# Tuning a minibinder against a galactitol phosphotransferase IIA component

The target was a putative galactitol-specific phosphotransferase system enzyme IIA component from Micrococcales, possibly a single domain of the full protein.

Target sequence: MITLVPDLIYRRARFADRNELFHRVAEDLLAGGYVKESWADALSAREAAYPTGLPVPGGVAIPHTDASHVLKDALVVVTLDKPIEFGEMGAAAGSTLSVETVFVLVVADPSGHVKFLSKTIRAIQDRAFIENLASAETAEDIQAAVTAKLAA

The starting design was a helical minibinder of 91 residues, for which no reliable position on the target could be predicted.

Starting sequence: MKEKAYRILLELIEIVRENGFEDPKSREKVRKGLQKIIDSFSEDESDDDIDAIFDEALDFIEDSGGNPEQKEQFIQLIFWAKIQIKRERAR

In silico complex, binder last:
Amino acid sequence: MITLVPDLIYRRARFADRNELFHRVAEDLLAGGYVKESWADALSAREAAYPTGLPVPGGVAIPHTDASHVLKDALVVVTLDKPIEFGEMGAAAGSTLSVETVFVLVVADPSGHVKFLSKTIRAIQDRAFIENLASAETAEDIQAAVTAKLAA
Amino acid sequence: MKEKAYRILLELIEIVRENGFEDPKSREKVRKGLQKIIDSFSEDESDDDIDAIFDEALDFIEDSGGNPEQKEQFIQLIFWAKIQIKRERAR
Repeated sequence: MITLVPDLIYRRARFADRNELFHRVAEDLLAGGYVKESWADALSAREAAYPTGLPVPGGVAIPHTDASHVLKDALVVVTLDKPIEFGEMGAAAGSTLSVETVFVLVVADPSGHVKFLSKTIRAIQDRAFIENLASAETAEDIQAAVTAKLAA
Repeated sequence: MKEKAYRILLELIEIVRENGFEDPKSREKVRKGLQKIIDSFSEDESDDDIDAIFDEALDFIEDSGGNPEQKEQFIQLIFWAKIQIKRERAR
């Protein structure tokens, strides 16, 4: 079971762009022993090739790598004070959208990855859930909301 | 209309289950099938009806055997197709 910890929650964060966000998350994940040194480059390459931006209310992205770059499970939740641009999943090259919430999926077990991805996809379709994350006052409030949503 | 989309989704699930998503012929069939589904929805279908169709497809994939990377890629495409349908209807 993937455990969400407050140290991996970035509430009302500001980043100039997607690359700055990925760099900061990679530093924290590497320092925490969640990922290999290869993870950061793999994440950037995969997002460029297979964008994960989704035009659900508020705009959500779910960047991730394959399991070969991961040492232990994590979930990173980012709520953005100012939206940043992501490429749109499945769309023609160059199509982008504004994203206000980012779920970075860090899964070491390929079989658990499918289940966790499916749960996350279902959760982000709930407008009330996404709005609750955006308005949360503490990282602990985000932790509780995400834990409850993904447990259901 | 909802029945047609559902049948197409089940066929696409079966293609991936049988041949894998990495097979180029399977990928092309999936892409074409998803485009047919996107093109076939009308303004009369509710968002709940659309959600139900795609949730069942996701359940089938989650519970099925097969290569996890291929299942992940297919799940993402299914979700993308659902979003495209909702976007086309909002215009």

All structures and outcomes here came from computation, and none was checked by experiment. A script chose the mutations, and each candidate was built on the best design so far and compared with it. Residues belong to the binder unless identified as the target's.

## 1. F79H

The first candidate replaced F79, in helix 4, with histidine. Since the starting design had no settled placement, the phenylalanine had no contacts that could be trusted.

With F79H applied, predicted binding to the target was enhanced, and this became the best design so far. H79 formed a hydrogen bond with target S118 and packed against target I121 and R122. Histidine keeps a flat ring but adds nitrogens that can donate or accept hydrogen bonds, which probably suited a stretch of target helix mixing polar and nonpolar side chains.

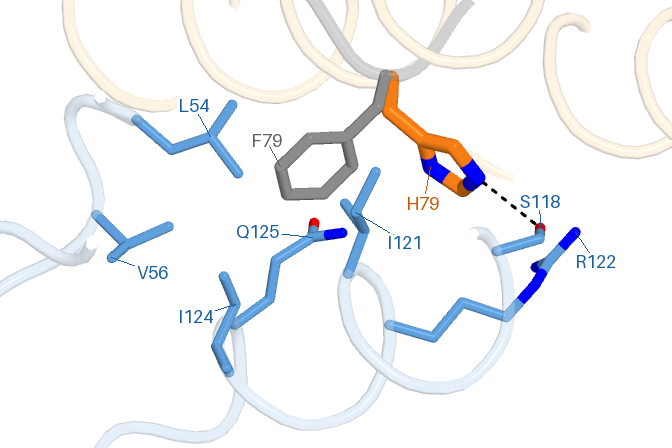
F79H near target S118, I121 and R122, with the old side chain in gray, the new one in orange and target residues in blue. Dashes in these pictures mark polar contacts in a single prediction; the text counts only contacts that most of the models share.

## 2. R87I

R87, farther along helix 4, lay against target P55 and formed a salt bridge with target E88. This candidate put isoleucine there.

In this model, R87I appeared to leave the binder no better or worse at binding, so arginine stayed. I87 kept the contact with target P55, while Q84 picked up a hydrogen bond to target E88. The salt bridge seemed dispensable, perhaps because the glutamate found another partner.

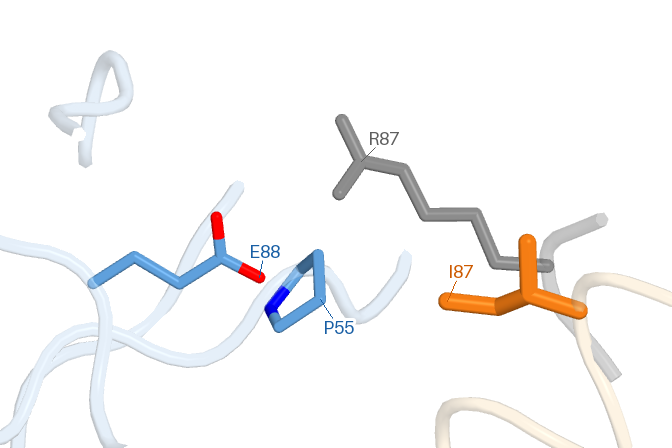
R87I with target P55 and E88.

## 3. F21I

F21 sat in a binder loop and rested on target Y50. The mutation exchanged its aromatic ring for the smaller, branched side chain of isoleucine.

In this binder, F21I was predicted to boost binding greatly, and it was carried forward. I21 itself made no lasting contact with the target. Instead, R27 in helix 2 packed on target Y50, K71 on target V114 and I75 on target S118, although Q76 lost a hydrogen bond to target H64. Removing the ring may have let helix 4 settle more closely against the target, making the benefit an indirect one.

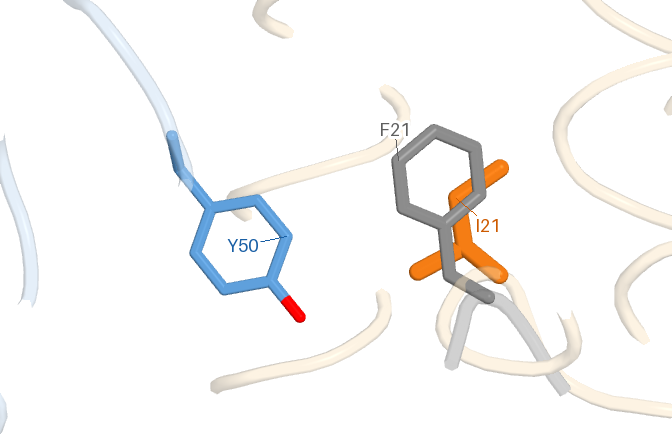
F21I with target Y50.

## 4. K71F

K71, in helix 4, lay against target V114. Here it became phenylalanine.

According to the prediction, K71F made the binder worse at holding the target, and lysine was kept. F71 found no stable partner. Q76 regained its hydrogen bond to target H64, but the E62 hydrogen bond to target S118, the D63 salt bridge with target K115 and the packing of P68 on target P110 all disappeared. Lysine's flexible hydrocarbon stem can lie along a valine, whereas a rigid ring apparently could not fit without disturbing its neighbors.

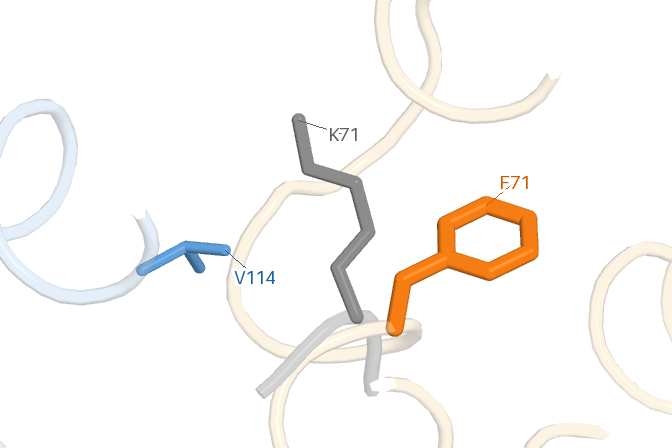
K71F with target V114.

## 5. P68Y

P68, near the beginning of helix 4, touched target P110. This candidate substituted tyrosine.

With P68Y applied, binding was presumably reduced, and the mutation was dropped. Y68 packed on target S111 instead, and I75 lost contact with target S118. Proline is compact and often sits well at the start of a helix, so the larger tyrosine may have shifted how this end of helix 4 met the target.

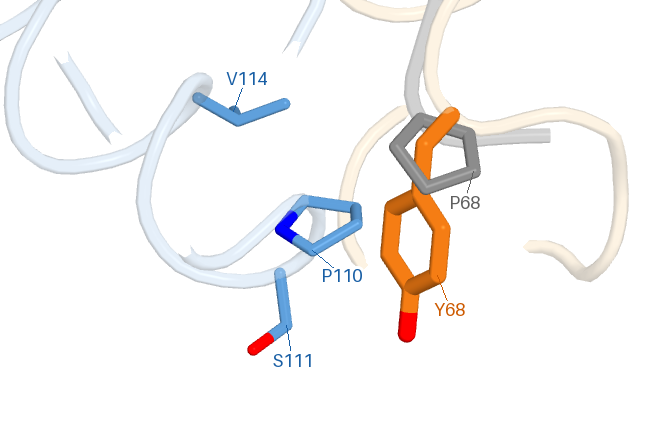
P68Y with target P110, S111 and V114.

## 6. D55W

D55, in helix 3, formed a salt bridge with target R122. The mutation replaced this small acid with tryptophan.

In this model, D55W appeared to leave the binder far worse at binding, and aspartate was retained. The candidate could no longer be placed on the target with any certainty, so W55 had no contacts to interpret. Losing the negative charge opposite the arginine and adding a bulky ring could both have contributed.

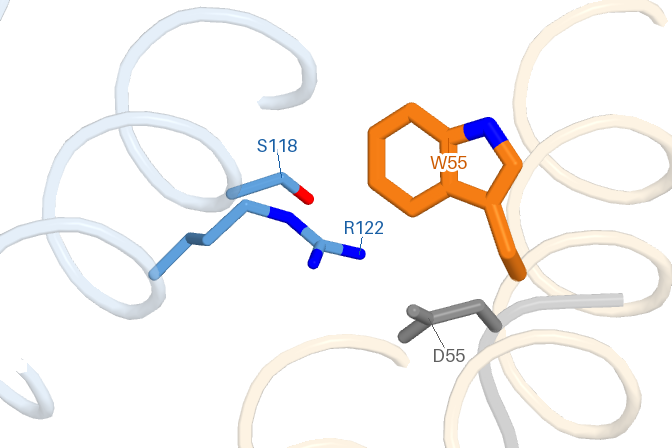
D55W with target S118 and R122.

## 7. E72A

E72, in helix 4, made a salt bridge with target R46, hydrogen-bonded to target H64 and H113, and packed on target L117. This candidate shortened it to alanine.

In this binder, E72A was predicted to improve binding, and it joined the best design so far. A72 only grazed target H113, V114 and L117, but I75 now packed on target L117 and Q76 recovered its hydrogen bond to target H64. Burying a carboxylate means stripping away its water, and the glutamate's interactions may not have repaid that cost. Alanine also favors helices and probably left its neighbors more room. A residue rich in contacts was not necessarily the best occupant of its position.

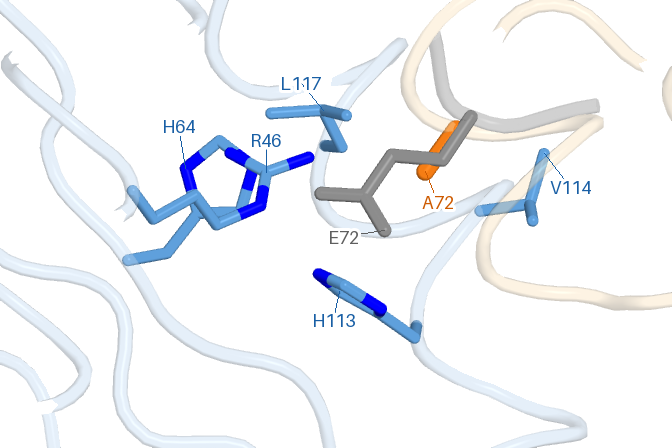
E72A with target R46, H64, H113, V114 and L117.

## 8. W80Y

W80, in helix 4, spread across target loop residues L54, P55, M89, G90 and A91. It also hydrogen-bonded to target E88 and to the backbone of target M89. Here it became tyrosine.

According to the prediction, W80Y made the binder worse at holding the target, so tryptophan stayed. Y80 kept much of the packing, also lay against target E88 and still hydrogen-bonded to it. However, it lost target A91 and the backbone hydrogen bond, and R87 lost its salt bridge with target E88. Tryptophan's broader double ring and its NH group seemed to match these loops more fully.

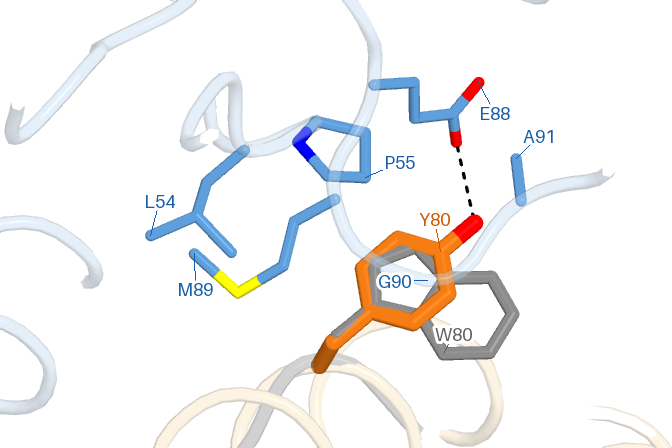
W80Y with target L54, P55, E88, M89, G90 and A91.

## 9. E62Y

E62, in helix 3, packed on target V114 and hydrogen-bonded to target S118. The candidate carried tyrosine in its place.

With E62Y applied, predicted binding fell sharply, and the mutation was set aside. Y62 packed on target V114 and K115 but made no hydrogen bond to target S118. E69 gained a contact with target D66, while K71 and I75 both came away from target V114, and I75 also left target L117. The ring probably crowded the area around the valine, displacing helix 4 as well as giving up a polar contact.

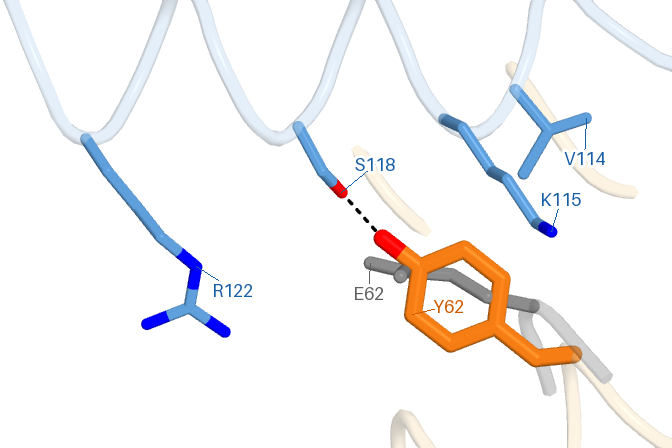
E62Y with target V114, K115, S118 and R122.

## 10. I83K

I83, in helix 4, nestled against target P55, V56 and Q125. This mutation introduced lysine.

In this model, I83K appeared to leave the binder much worse at binding, and isoleucine was kept. No dependable arrangement of the complex emerged. A plausible explanation was that the charged amine landed on a largely nonpolar patch, with no acid among the isoleucine's former partners to compensate for it.

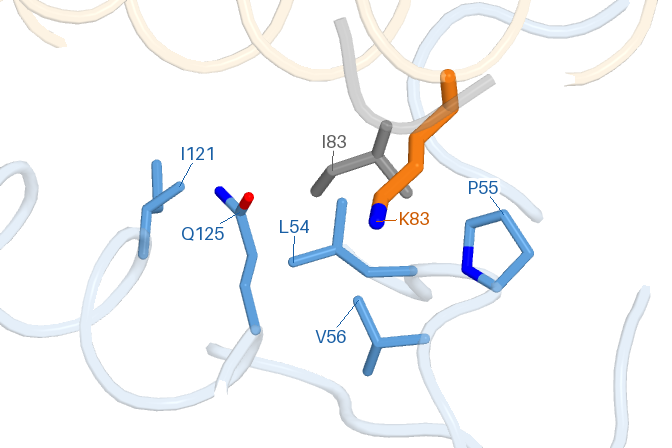
I83K with target L54, P55, V56, I121 and Q125.

## 11. K2G/Q76E

This candidate combined two mutations. K2, in helix 1, had no persistent contact with the target. Q76, in helix 4, hydrogen-bonded to target H64 and packed on target M89 and L117.

In this binder, K2G/Q76E was predicted to strengthen binding, and both mutations were carried forward. G2 likewise made no steady contact. E76 preserved the glutamine's interactions and added a salt bridge with target R46, while E69 came to rest against target D66. Glutamate has nearly the shape of glutamine, so it could offer the arginine a charge without upsetting the fit. That was a reasonable explanation, but neither mutation was tried alone, and the gain could be assigned only to the pair.

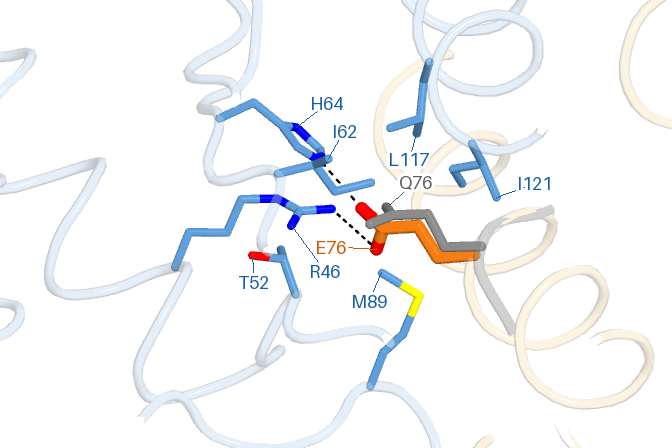
Q76E with target R46, T52, H64, M89 and L117.

## 12. L77Y

L77, in helix 4, only brushed target G90. Here it was enlarged to tyrosine.

According to the prediction, L77Y made the binder far worse at holding the target, and leucine remained. Y77 packed more fully on target G90, but E62 lost contact with target V114 and E69 with target D66. The ring may have acted as a wedge against the target loop, or disturbed the binder's own packing. These modest contact changes did not fully explain so large a drop.

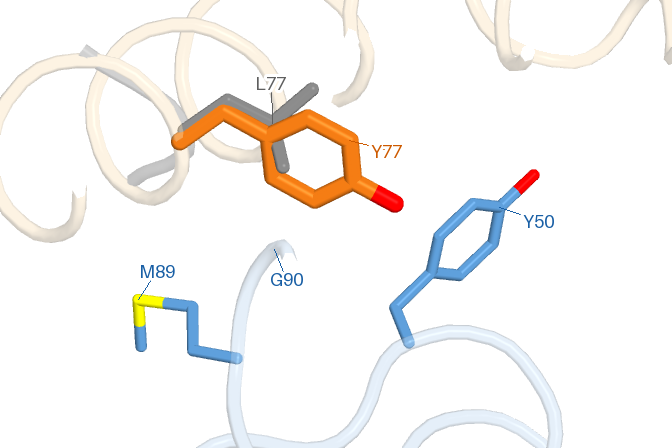
L77Y with target Y50, M89 and G90.

## 13. W80L/I83L

Two helix 4 residues became leucine together. W80 covered target L54, P55 and M89 through A91, with hydrogen bonds to target E88 and the M89 backbone. I83 packed on target L54, P55, V56 and Q125.

With W80L/I83L applied, binding was presumably much reduced, and neither mutation was kept. L80 reached only target P55 and M89 and formed no hydrogen bonds. L83 held target V56 and Q125 but lost L54 and P55, and E69 left target D66. Nonpolar character alone seemed insufficient for this patch, where size and branching probably mattered too. The share of the loss due to each mutation remained unknown.

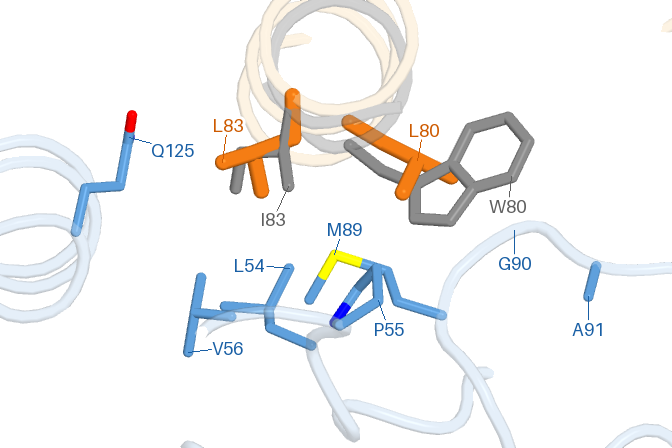
W80L/I83L with target L54, P55, V56, M89, G90, A91 and Q125.

## 14. Q73I

Q73, in helix 4, leaned on target Y50. This candidate exchanged it for isoleucine.

In this model, Q73I appeared to leave binding essentially unchanged, so glutamine stayed. I73 packed on the same tyrosine, and no other contacts changed. Either side chain could apparently supply the surface needed to meet the ring, with no evident reward for extra hydrophobicity.

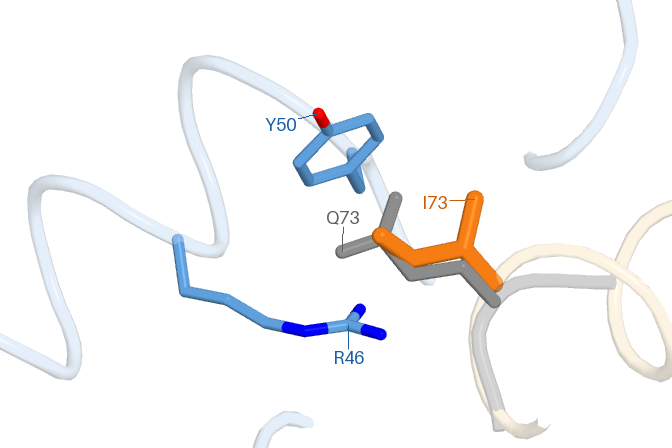
Q73I with target R46 and Y50.

## 15. W80Y

Tyrosine was tried at position 80 again, now in a design containing K2G/Q76E. W80 still spanned target L54, P55, M89, G90 and A91 and hydrogen-bonded to target E88 and the M89 backbone.

In this binder, W80Y was again predicted to reduce binding, and tryptophan was retained. As before, Y80 kept the hydrogen bond to target E88 but lost target A91 and the backbone bond. This time E62 gained a salt bridge with target R122, while E62 and I75 both lost contact with target V114. The local losses recurred while the distant ones varied, suggesting that the preference for tryptophan arose from its own fit.

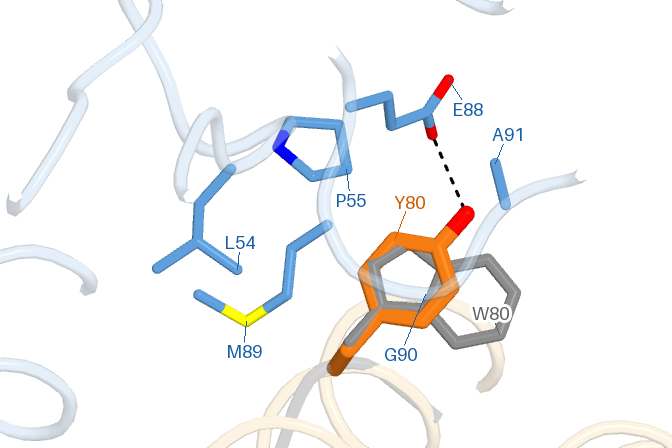
W80Y with target L54, P55, E88, M89, G90 and A91.

## 16. F54R

F54, in helix 3, made no sustained contact with the target. The mutation replaced it with arginine.

According to the prediction, F54R made the binder much worse at holding the target, and it was discarded. R54 brought a positive charge close to target R122. An existing close approach of K82 to that arginine disappeared, but so did the E62 hydrogen bond to target S118 and the E69 contact with target D66. Charge repulsion was a likely cause, and the phenylalanine may also have supported the binder's fold.

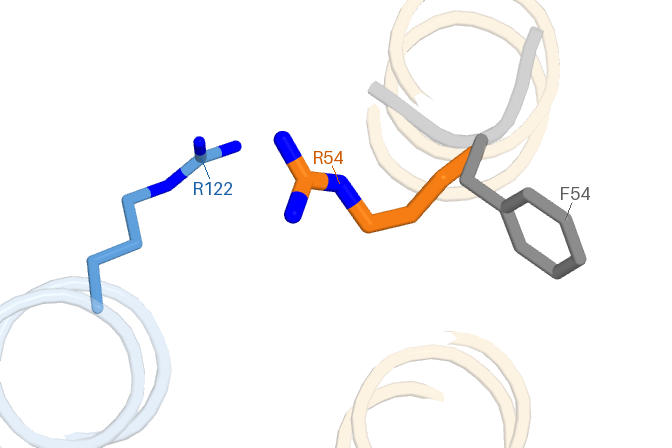
F54R with target R122.

## The resulting design

The best design overall was candidate 11, carrying K2G/F21I/E72A/Q76E/F79H. It was predicted to bind far better than the starting design, and its modelled interface was well defined.

Final sequence: MGEKAYRILLELIEIVRENGIEDPKSREKVRKGLQKIIDSFSEDESDDDIDAIFDEALDFIEDSGGNPEQKAQFIELIHWAKIQIKRERAR

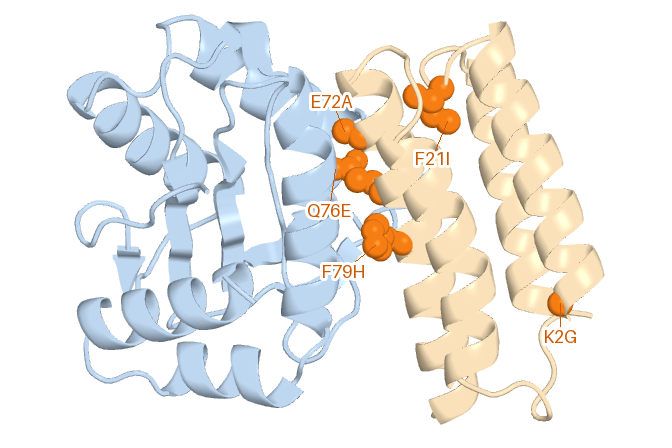
The whole final complex, with the target in pale blue, the binder in pale orange and side chains that differ from the start as orange spheres.

## What the predictions favored for this target

Helix 4 carried most of the modelled interface. Against the target loops around P55 and M89, the predictions favored tryptophan at 80, for its breadth and hydrogen bonds, with nonpolar isoleucine at 83. Along the target helix from P110 to R122, they favored compact proline at 68, flexible lysine at 71, small alanine at 72 and hydrogen-bonding histidine at 79. I75 also packed there, though it was never varied.

Acidic side chains complemented the target's arginines, with D55 facing R122 and both E69 and E76 facing R46, although E76 was tested only alongside K2G. Placement mattered, since alanine was preferred to glutamate at 72. E62 supplied a hydrogen bond to target S118. Isoleucine was favored over phenylalanine at loop position 21, while positions 73 and 87 tolerated isoleucine with no predicted gain.

The predictions argued against large aromatic replacements at 55, 62, 68, 71 and 77, a smaller side chain at 80, and positive charge at 54 or 83. K82 remained close to the like charge of target R122, and whether changing it would help was left untested.